# Designing an antibody Fv against segregation and condensation protein B

The target is segregation and condensation protein B from Campylobacterales, possibly just one domain of it.

Target sequence: MNDEEINIMVLLLAISKMENNETLKDVMFQLENAGAFSLKESKKLIKELKNNKLIIDDKLSFSGIQKAKEAEKFFKI

The binder is an antibody Fv, starting from: VH: EVKLVESGPELKKPGETVKISCKASGFNEYIDNINWVKQAPGKGLKWMGWIRLSKSQTTYADDFKGRFAFSLETSASTAYLQINNLKNEDTATYFCARLDVIGGALDYWGQGTTLTVSS VL: DIVMTQAPATLSVTPGDRVSLSCRASQSIGKYLYWYQQKSHESPRLLLKYAKKPASGIPSRFSGSGSGSDFTLTINSVEPEDVGMYYCQNNYPGLVTFGGGTKLEIK

Backbone model:
């Protein structure tokens, strides 16, 4: 599994834990500050996730939720 | 079960170098990093920066850009804090702590390493 | 450069009191505030994340409120074991910053 695949899993999992008044921007800044990956990388991955319909209207789609569950299992969290 | 065990107390003189270790177990190398936090005697907590376990990528707080270096020995699951050209003001307890990059919290802490720098 | 200001510096209480510890950020940090307890000669312990979510194993007497720039840690009924330092910490929109701390002590 390459670094981009890992970062996608991290991003999906982080989005899956968003609260109602939180934005994708909040998640991306938090990930950068925590040392996951840059804001630039997050923006690239968000575009990809939207193109693949894993994110719709700034929320996880059903398939996005399933991918986040796979990520949770992979990280054993 | 995340566990962080730091090296023992250090007594040094100004101008010397110290290397403090933080042995990490139970970490997920993909989503965890090690943060270093300084606490001078009787003072509050001061964040020094972090090192990402998967890539040895580092970030330093402004006050710690210079004489301070984080490193990682992945084969031993051990992070290091090196302080060069020690000064009396470096006298403090140094904590390592896990930051879960998804949760954003410092949820597991080492026991602290006390460093005393005196003539 | 975000400044985290905690008040009061020292809080002297009687067991059973309901107490509130203040943490103010110099600019909005949303919900990205974390509370820690540090007892004498111990490592810090995570109490609350996202301003109000208890960490695992934290007694229910600890609760948090606030968002944006003004946050409060409330201890509903103080116990003698709660003596120690309390720190707030943010990591948004900048890097990690701790407040100066509030010392909780028993009269």
């Amino acid at each position: 599994m390459n670094d981009e695949e890992i970062n996608i899993m991290v991003l999906l999992l982080a989005i899956s834990k968003m609260e109602n008044n939180e934005t994708l921007k909040d998640v991306m800044f938090q990930l950068e500050n925590a040392g996951a990956f840059s804001l630039k990388e997050s923006k690239k991955l968000i575009k990809e996730l939207k193109n693949n319909k894993l994110i719709i209207d700034d929320k996880l789609s059903f398939s996005g939720i399933q991918k986040a569950k796979e990520a949770e299992k992979f990280f054993k969290i | 079960e995340v566990k962080l065990v730091e090296s023992g107390p250090e007594l040094k003189k100004p101008g010397e170098t110290v290397k403090i270790s933080c042995k990490a177990s139970g970490f997920n190398e993909y989503i965890d990093n090690i943060n270093w936090v300084k606490q001078a005697p009787g003072k509050g907590l001061k964040w020094m920066g972090w090192i990402r376990l998967s890539k040895s990528q580092t970030t330093y707080a402004d006050d710690f850009k210079g004489r301070f270096a984080f490193s990682l020995e992945t084969s031993a699951s051990t992070a290091y804090l090196q302080i060069n050209n020690l000064k009396n003001e470096d006298t403090a307890t140094y904590f390592c702590a896990r930051l879960d990059v998804i949760g954003g919290a410092l949820d597991y802490w080492g026991q602290g390493t006390t460093l005393t720098v005196s003539s | 450069d975000i400044v985290m200001t905690q008040a009061p510096a020292t809080l002297s209480v009687t067991p059973g009191d309901r107490v509130s510890l203040s943490c103010r950020a110099s600019q909005s940090i949303g919900k990205y505030l974390y509370w820690y307890q540090q007892k004498s000669h111990e490592s810090p312990r995570l109490l609350l994340k996202y301003a109000k979510k208890p960490a695992s194993g934290i007694p229910s007497r600890f609760s948090g409120s606030g968002s944006g720039s003004d946050f409060t840690l409330t201890i509903n009924s103080v116990e003698p074991e709660d003596v120690g330092m309390y720190y707030c910490q943010n990591n948004y929109p900048g890097l990690v910053t701790f407040g100066g701390g509030t010392k909780l002590e028993i009269k």

The site is mostly helical. It includes hydrophobic residues (I6, V10, L13, A14, F74, F75), charged ones (D3, K17, E19, E22, D26) and a stretch from Q30 to A36, where a helix runs into a loop.

Binder residues carry H: or L: for the heavy or light chain, and target residues have no prefix. Numbering is sequential along each chain and follows no antibody scheme. Each variant is compared with the parent sequence, the best design so far. All structures and binding changes here come from computation, not measurement.

## H:N33->D/H:I102->T/L:Y92->A

H:N33 in CDR-H1 hydrogen-bonds to the A34 backbone, and H:I102 in CDR-H3 packs against L13, A14 and K17. L:Y92 in CDR-L3 bonds to D26 and rests on F29.

Predicted binding moves in neither direction, so the parent sequence stays. H:D33 and L:A92 only graze the target, while H:T102 hydrogen-bonds to K17. That bond and new CDR-L3 packing on E32 and N33 may offset the losses.

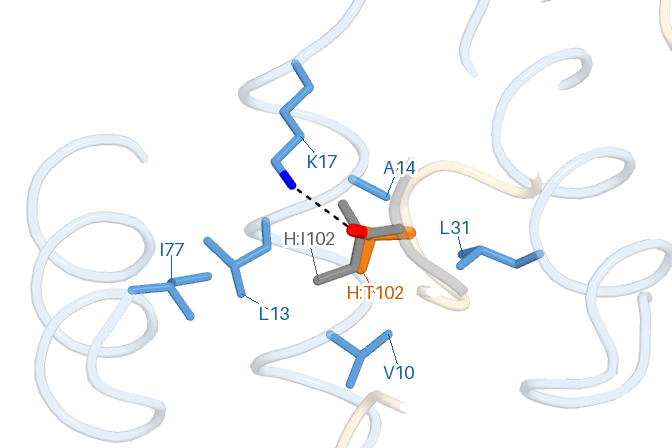
H:I102->T near L13, A14 and K17, with the old side chain gray, the new one orange and target residues blue. The close-ups each come from a single predicted structure, whose polar contacts are dashed; the text follows the consensus of the predictions, so the two can differ.

## H:G104->H

H:G104 in CDR-H3 just brushes Q30. With histidine in place, the binder is predicted to match the parent sequence, which is kept. H:H104 packs on Q30 and hydrogen-bonds to it, so an added contact need not bring a gain.

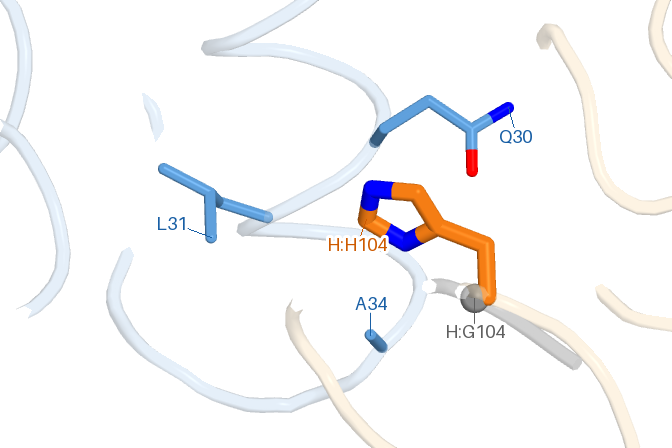
H:G104->H beside Q30, L31 and A34.

## H:I31->L/L:N91->E

H:I31 in CDR-H1 packs against F75, and L:N91 in CDR-L3 bonds to N33 through its backbone.

With both substitutions applied, binding is predicted to be enhanced, and this variant becomes the parent sequence. H:L31 reaches V10 as well as F75, perhaps because leucine branches farther from the backbone. L:E91 keeps the N33 bond, packs on that residue and adds bonds to Q30 and the A34 backbone. Either change could be responsible.

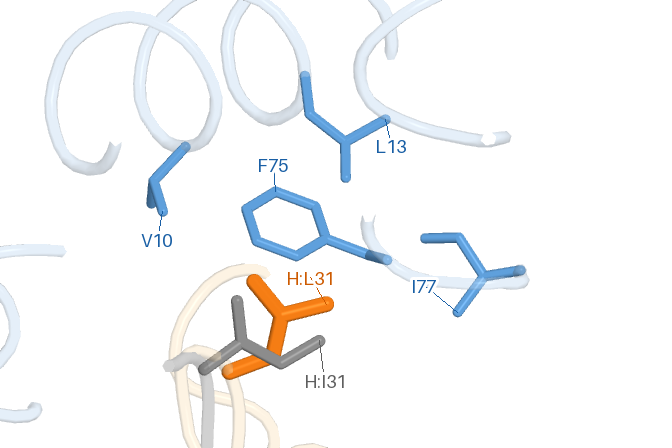
H:I31->L among V10, L13, F75 and I77.

## H:N28->D/H:R52->Y/L:Y32->A

H:N28 in CDR-H1 bonds to the F75 backbone, and H:R52 in CDR-H2 to those of G35 and A36. L:Y32 in CDR-L1 lightly touches E22, D26 and Q30.

Relative to the parent sequence, predicted binding deteriorates, and the variant is dropped. H:D28 and H:Y52 lose those bonds, L:A32 has no lasting contact, and the H:K55 salt bridge to D3 disappears. Aspartate cannot donate a hydrogen bond to a backbone carbonyl as asparagine can, which may contribute.

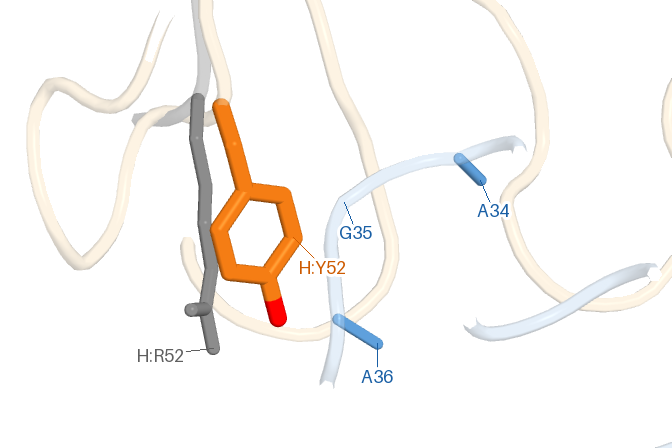
H:R52->Y next to A34, G35 and A36.

## H:N33->I/H:R52->E/H:L99->D

H:N33 and H:R52 bond to the backbone from A34 to A36, while H:L99 in CDR-H3 packs on A34.

The takeaway is a steep fall in predicted binding, so the parent sequence stands. The complex cannot be modelled reliably. Placing two carboxylates by a small, uncharged loop is plausibly unfavorable.

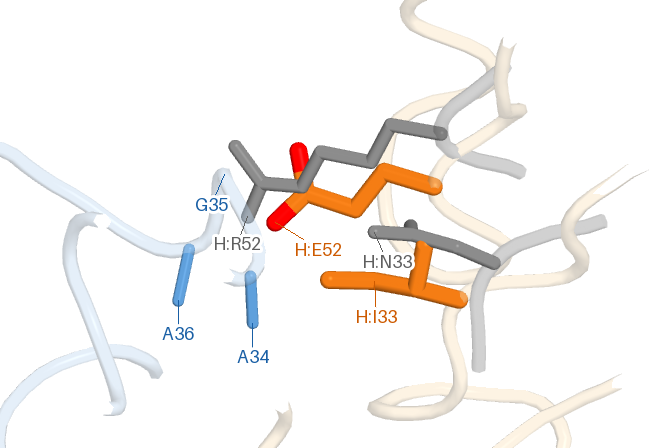
H:R52->E and H:N33->I by A34, G35 and A36.

## H:I102->L/L:Y92->I

H:I102 lies against L13 and A14, and L:Y92 against F29.

If these substitutions are introduced, the predicted verdict is no change, and neither is kept. H:L102 covers the same residues, as suits a similarly sized hydrophobe. L:I92 leaves F29 and skims N33, suggesting that the tyrosine's packing is dispensable.

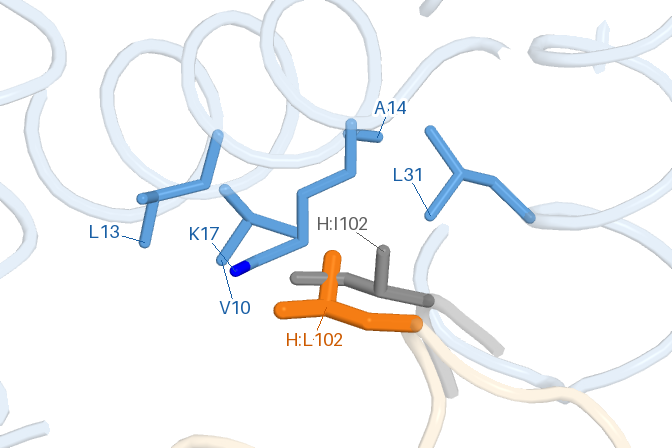
H:I102->L near V10, L13, A14 and K17.

## H:Y30->R/H:G104->D

H:Y30 in CDR-H1 packs against I6, F74 and F75, while H:G104 hardly meets Q30.

In summary, predicted binding heads sharply downward, and the variant is discarded. No dependable placement emerges. Swapping an aromatic ring for a charge on a hydrophobic patch is a likely cost, though the aspartate may also matter.

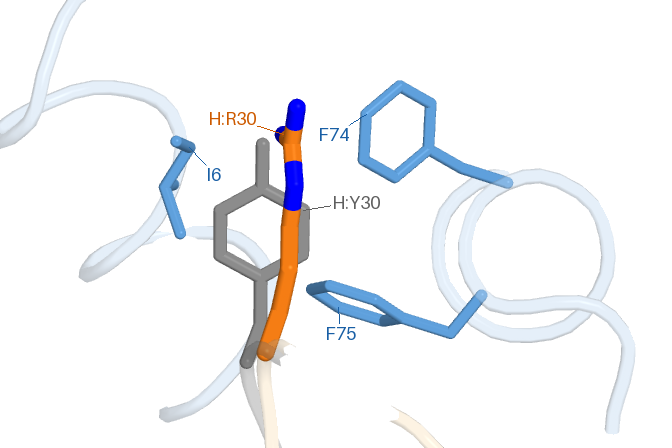
H:Y30->R at I6, F74 and F75.

## H:Y30->K/L:Y34->R/L:G94->E

H:Y30 covers that same patch. L:Y34 in CDR-L1 grazes Q30, and L:G94 in CDR-L3 grazes N33.

With these three charges in place, the binder is expected to underperform the parent sequence, which remains. Its position on the target is again uncertain. Lysine probably replaces the ring's packing poorly, but its effect is not isolated.

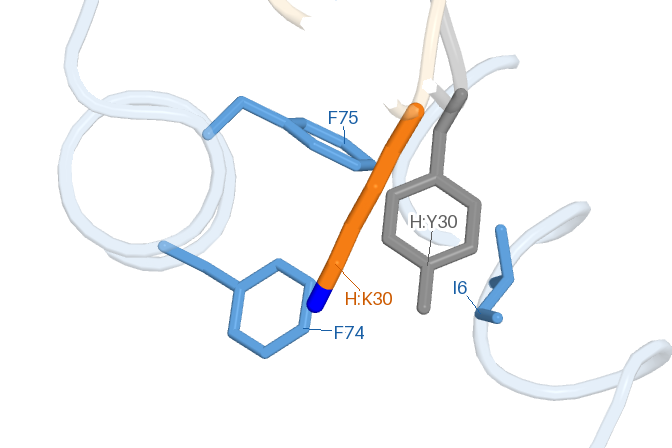
H:Y30->K facing I6, F74 and F75.

## H:G103->P

H:G103 in CDR-H3 makes slight contact with Q30. With proline here, binding is predicted to be reduced, so glycine stays. The light touch on Q30 persists, and contacts do not explain the loss. The loop may need glycine's conformational freedom.

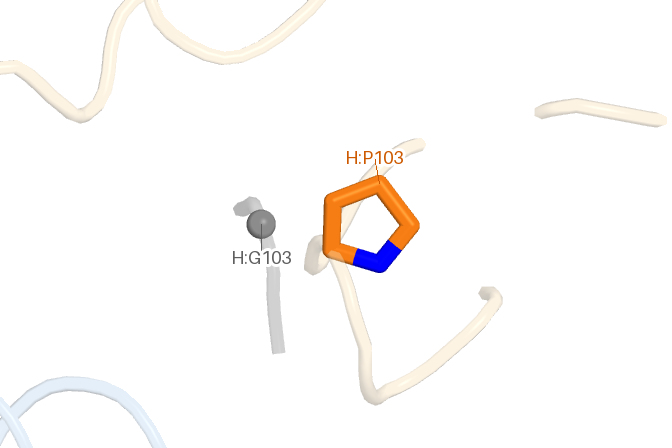
H:G103->P, with no target residue close enough to be drawn.

## L:Y32->S

L:Y32 brushes E22, D26 and Q30. Relative to the parent sequence, predicted binding persists unchanged, and serine is not adopted. L:S32 just reaches N33, while H:I102 leaves L13 and L:Y92 leaves F29. This ring seems to contribute little, so the earlier loss involving L:Y32->A may stem from the heavy-chain substitutions.

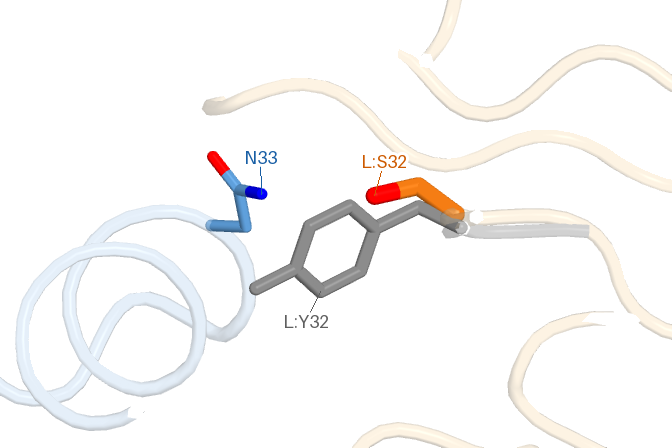
L:Y32->S near N33, with the old binder laid onto the new pose.

## H:Y30->G

This substitution alone removes the side chain lying on I6, F74 and F75. The takeaway is that predicted binding deteriorates, and tyrosine is retained. H:G30 only skims V10 and F75, and the D3 salt bridge and F29 packing also go. The ring probably anchors CDR-H1, consistent with the arginine and lysine variants.

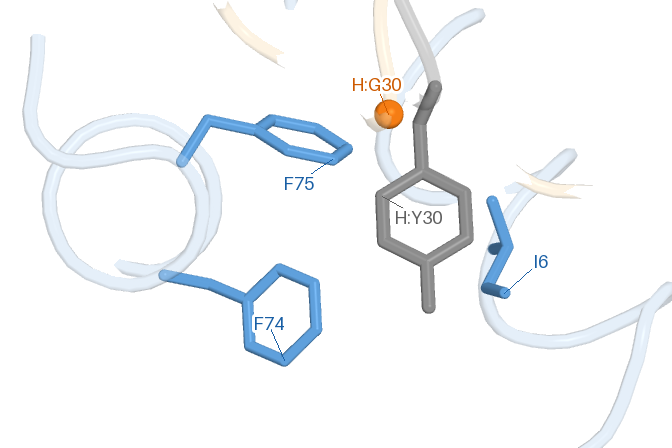
H:Y30->G opposite I6, F74 and F75.

## H:N33->L/H:D100->I/L:Y50->L

H:N33 bonds to the A34 backbone, H:D100 in CDR-H3 grazes Q30, and L:Y50 in CDR-L2 makes no consistent contact.

If all three are introduced, the predicted verdict is improvement, giving a new parent sequence. The new side chains scarcely engage the target. Instead, H:I102 gains V10, the H:G103 backbone bonds to Q30 and L:Y32 packs on Q30, while some packing on A34 and G35 is lost. The substitutions may act together indirectly, by reseating CDR-H3.

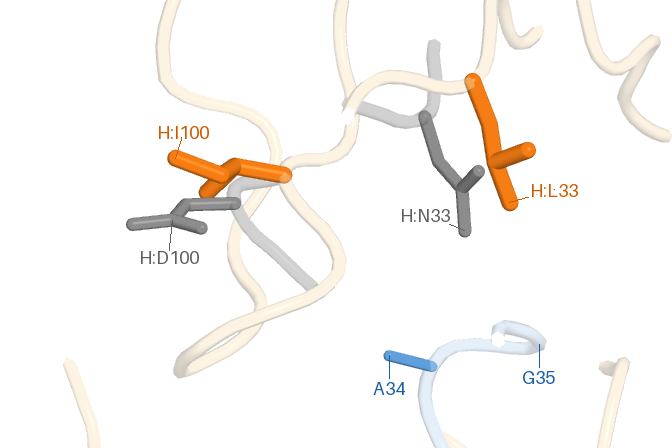
H:N33->L and H:D100->I near A34 and G35.

## H:I102->L

H:I102 now packs against V10, L13 and A14. With leucine, predicted binding goes far downward, so isoleucine stays.

H:L102 keeps L13 and A14 but misses V10, and the H:G103 bond to Q30 breaks. Leucine was tolerated earlier, alongside L:Y92->I, when neither contact existed. The reseated loop seems to depend on isoleucine's shape.

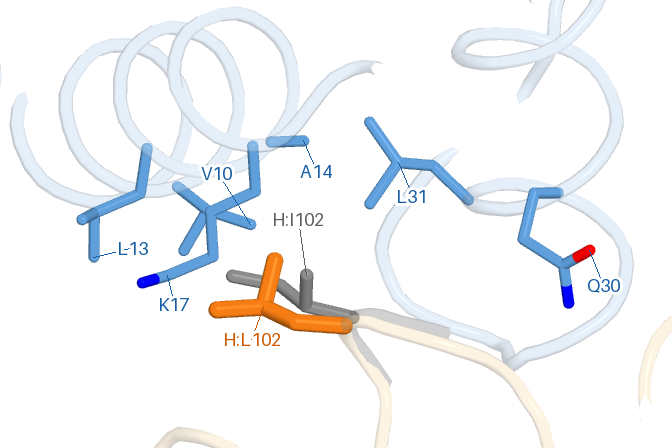
H:I102->L amid V10, L13, A14 and Q30.

## H:N28->L/H:I102->L/H:G103->E

H:N28 bonds to the F75 backbone, H:I102 covers V10, L13 and A14, and H:G103 bonds to Q30.

With these in place, the binder is predicted to fall far short of the parent sequence, which is kept. No trustworthy complex results. H:I102->L was costly alone, so little can be inferred about the other two.

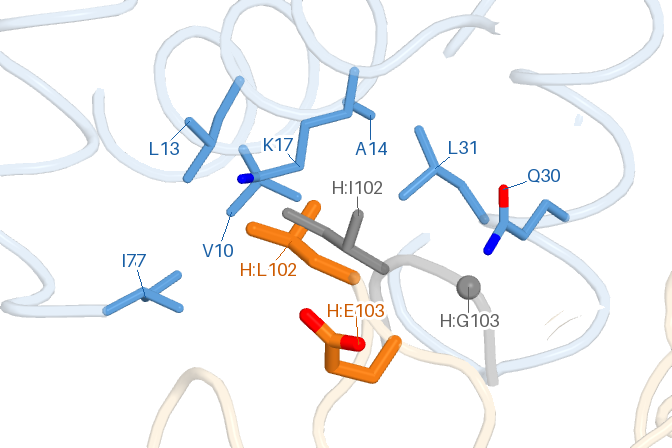
H:I102->L and H:G103->E near V10, L13, A14 and Q30.

## H:R52->H/L:P93->F

H:R52 bonds to the G35 backbone, and L:P93 in CDR-L3 rests on E32.

With this pair applied, binding is expected to be greatly reduced, and both are dropped. The binding geometry is unresolved. Histidine may be too short to reach G35, or phenylalanine may crowd the helix end.

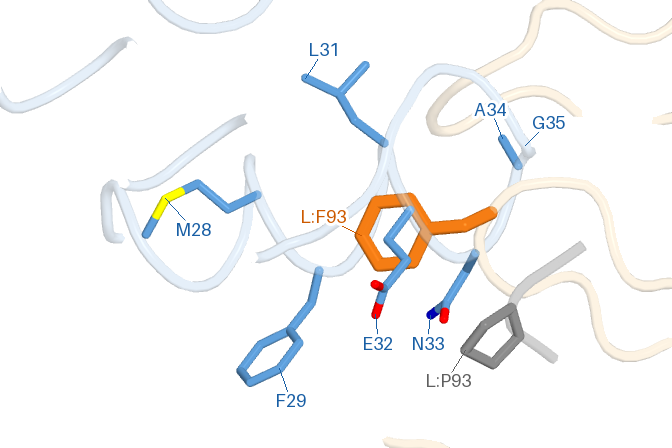
L:P93->F near E32 and N33, with the variant laid onto the earlier design's pose.

## H:R52->E/H:G103->T/L:Y92->R

H:R52 bonds to the G35 backbone, H:G103 bonds to Q30, and L:Y92 lightly touches N33.

Relative to the parent sequence, predicted binding deteriorates severely, so nothing carries forward. H:T103 keeps the Q30 bond and L:R92 still grazes N33, but H:E52 loses the G35 bond and H:I102 slips off V10. Those two losses are plausible causes.

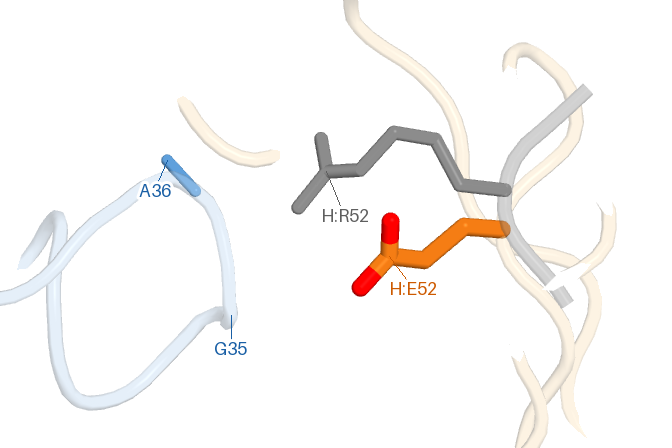
H:R52->E beside G35 and A36.

## L:P93->K

L:P93 packs against E32. The takeaway for lysine is that predicted binding improves greatly, and this variant becomes the parent sequence.

L:K93 hydrogen-bonds to N33 through its backbone, and no salt bridge to E32 appears. Freeing the backbone from proline's ring may help, although the phenylalanine variant cautions that not every replacement need do so.

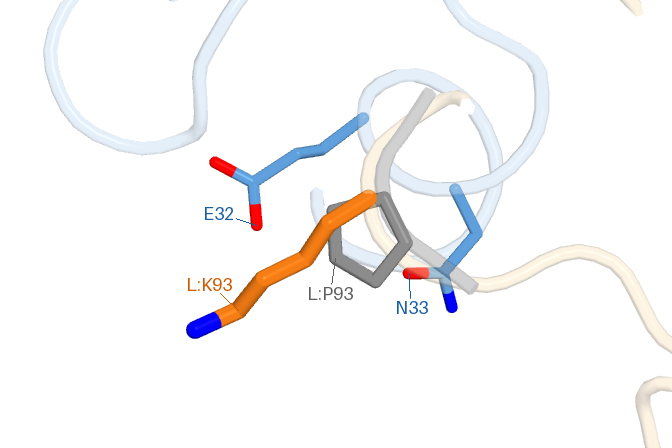
L:P93->K next to E32 and N33.

## H:W50->I/H:G103->Q/L:L95->Q

H:W50 in CDR-H2 brushes G35, H:G103 bonds to Q30, and L:L95 in CDR-L3 brushes N33.

If these are introduced, the predicted verdict is impairment, and the parent sequence stays. H:I50 and L:Q95 make no stable contact, H:Q103 loses the Q30 bond, and H:I102 trades V10 for K17. A displaced CDR-H3 is again a likely explanation.

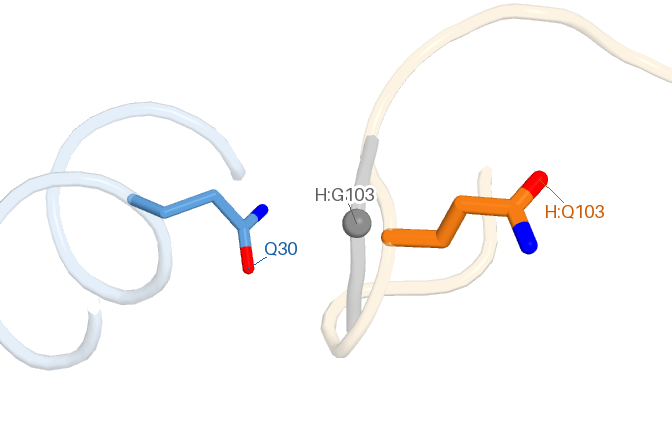
H:G103->Q beside Q30.

## The best design

The best design carries H:I31->L/H:N33->L/H:D100->I/L:Y50->L/L:N91->E/L:P93->K. It is predicted to bind far better than the starting Fv, with a confidently modelled interface.

Final sequence: VH: EVKLVESGPELKKPGETVKISCKASGFNEYLDLINWVKQAPGKGLKWMGWIRLSKSQTTYADDFKGRFAFSLETSASTAYLQINNLKNEDTATYFCARLIVIGGALDYWGQGTTLTVSS VL: DIVMTQAPATLSVTPGDRVSLSCRASQSIGKYLYWYQQKSHESPRLLLKLAKKPASGIPSRFSGSGSGSDFTLTINSVEPEDVGMYYCQNEYKGLVTFGGGTKLEIK

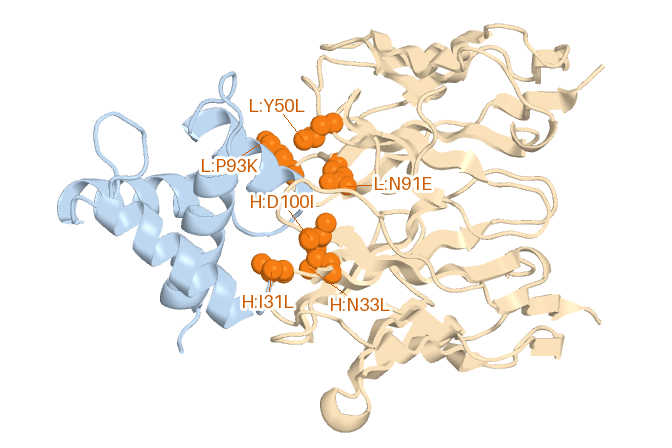
The final complex, with the target pale blue, the binder pale orange and side chains that differ from the start as orange spheres.

## What this target wants from a binder

On the hydrophobic surface, the predictions favor an aromatic ring at H:30 over I6, F74 and F75, leucine at H:31 against V10 and F75, and isoleucine at H:102 against V10, L13 and A14. H:L99 and H:V101 add nonpolar packing on A34 and A36.

Exposed target backbone appears to want hydrogen-bond partners: H:N28 for F75, H:R52 for G35 and A36, and L:G94 for E32 and N33. The predictions also favor glycine at H:103 and lysine at L:93, whose backbones bond to Q30 and N33. H:K55, L:K31 and L:K53 pair with D3, E22 and E19, though these lysines were never varied.

The predictions argue against stripping the ring from H:30, putting proline at H:103, or using leucine at H:102 once that position reaches V10. Every variant replacing H:R52 also fares worse, though always alongside other substitutions. L:32, L:92 and H:104 look more forgiving, at least in the parent sequences where they were exchanged without predicted loss.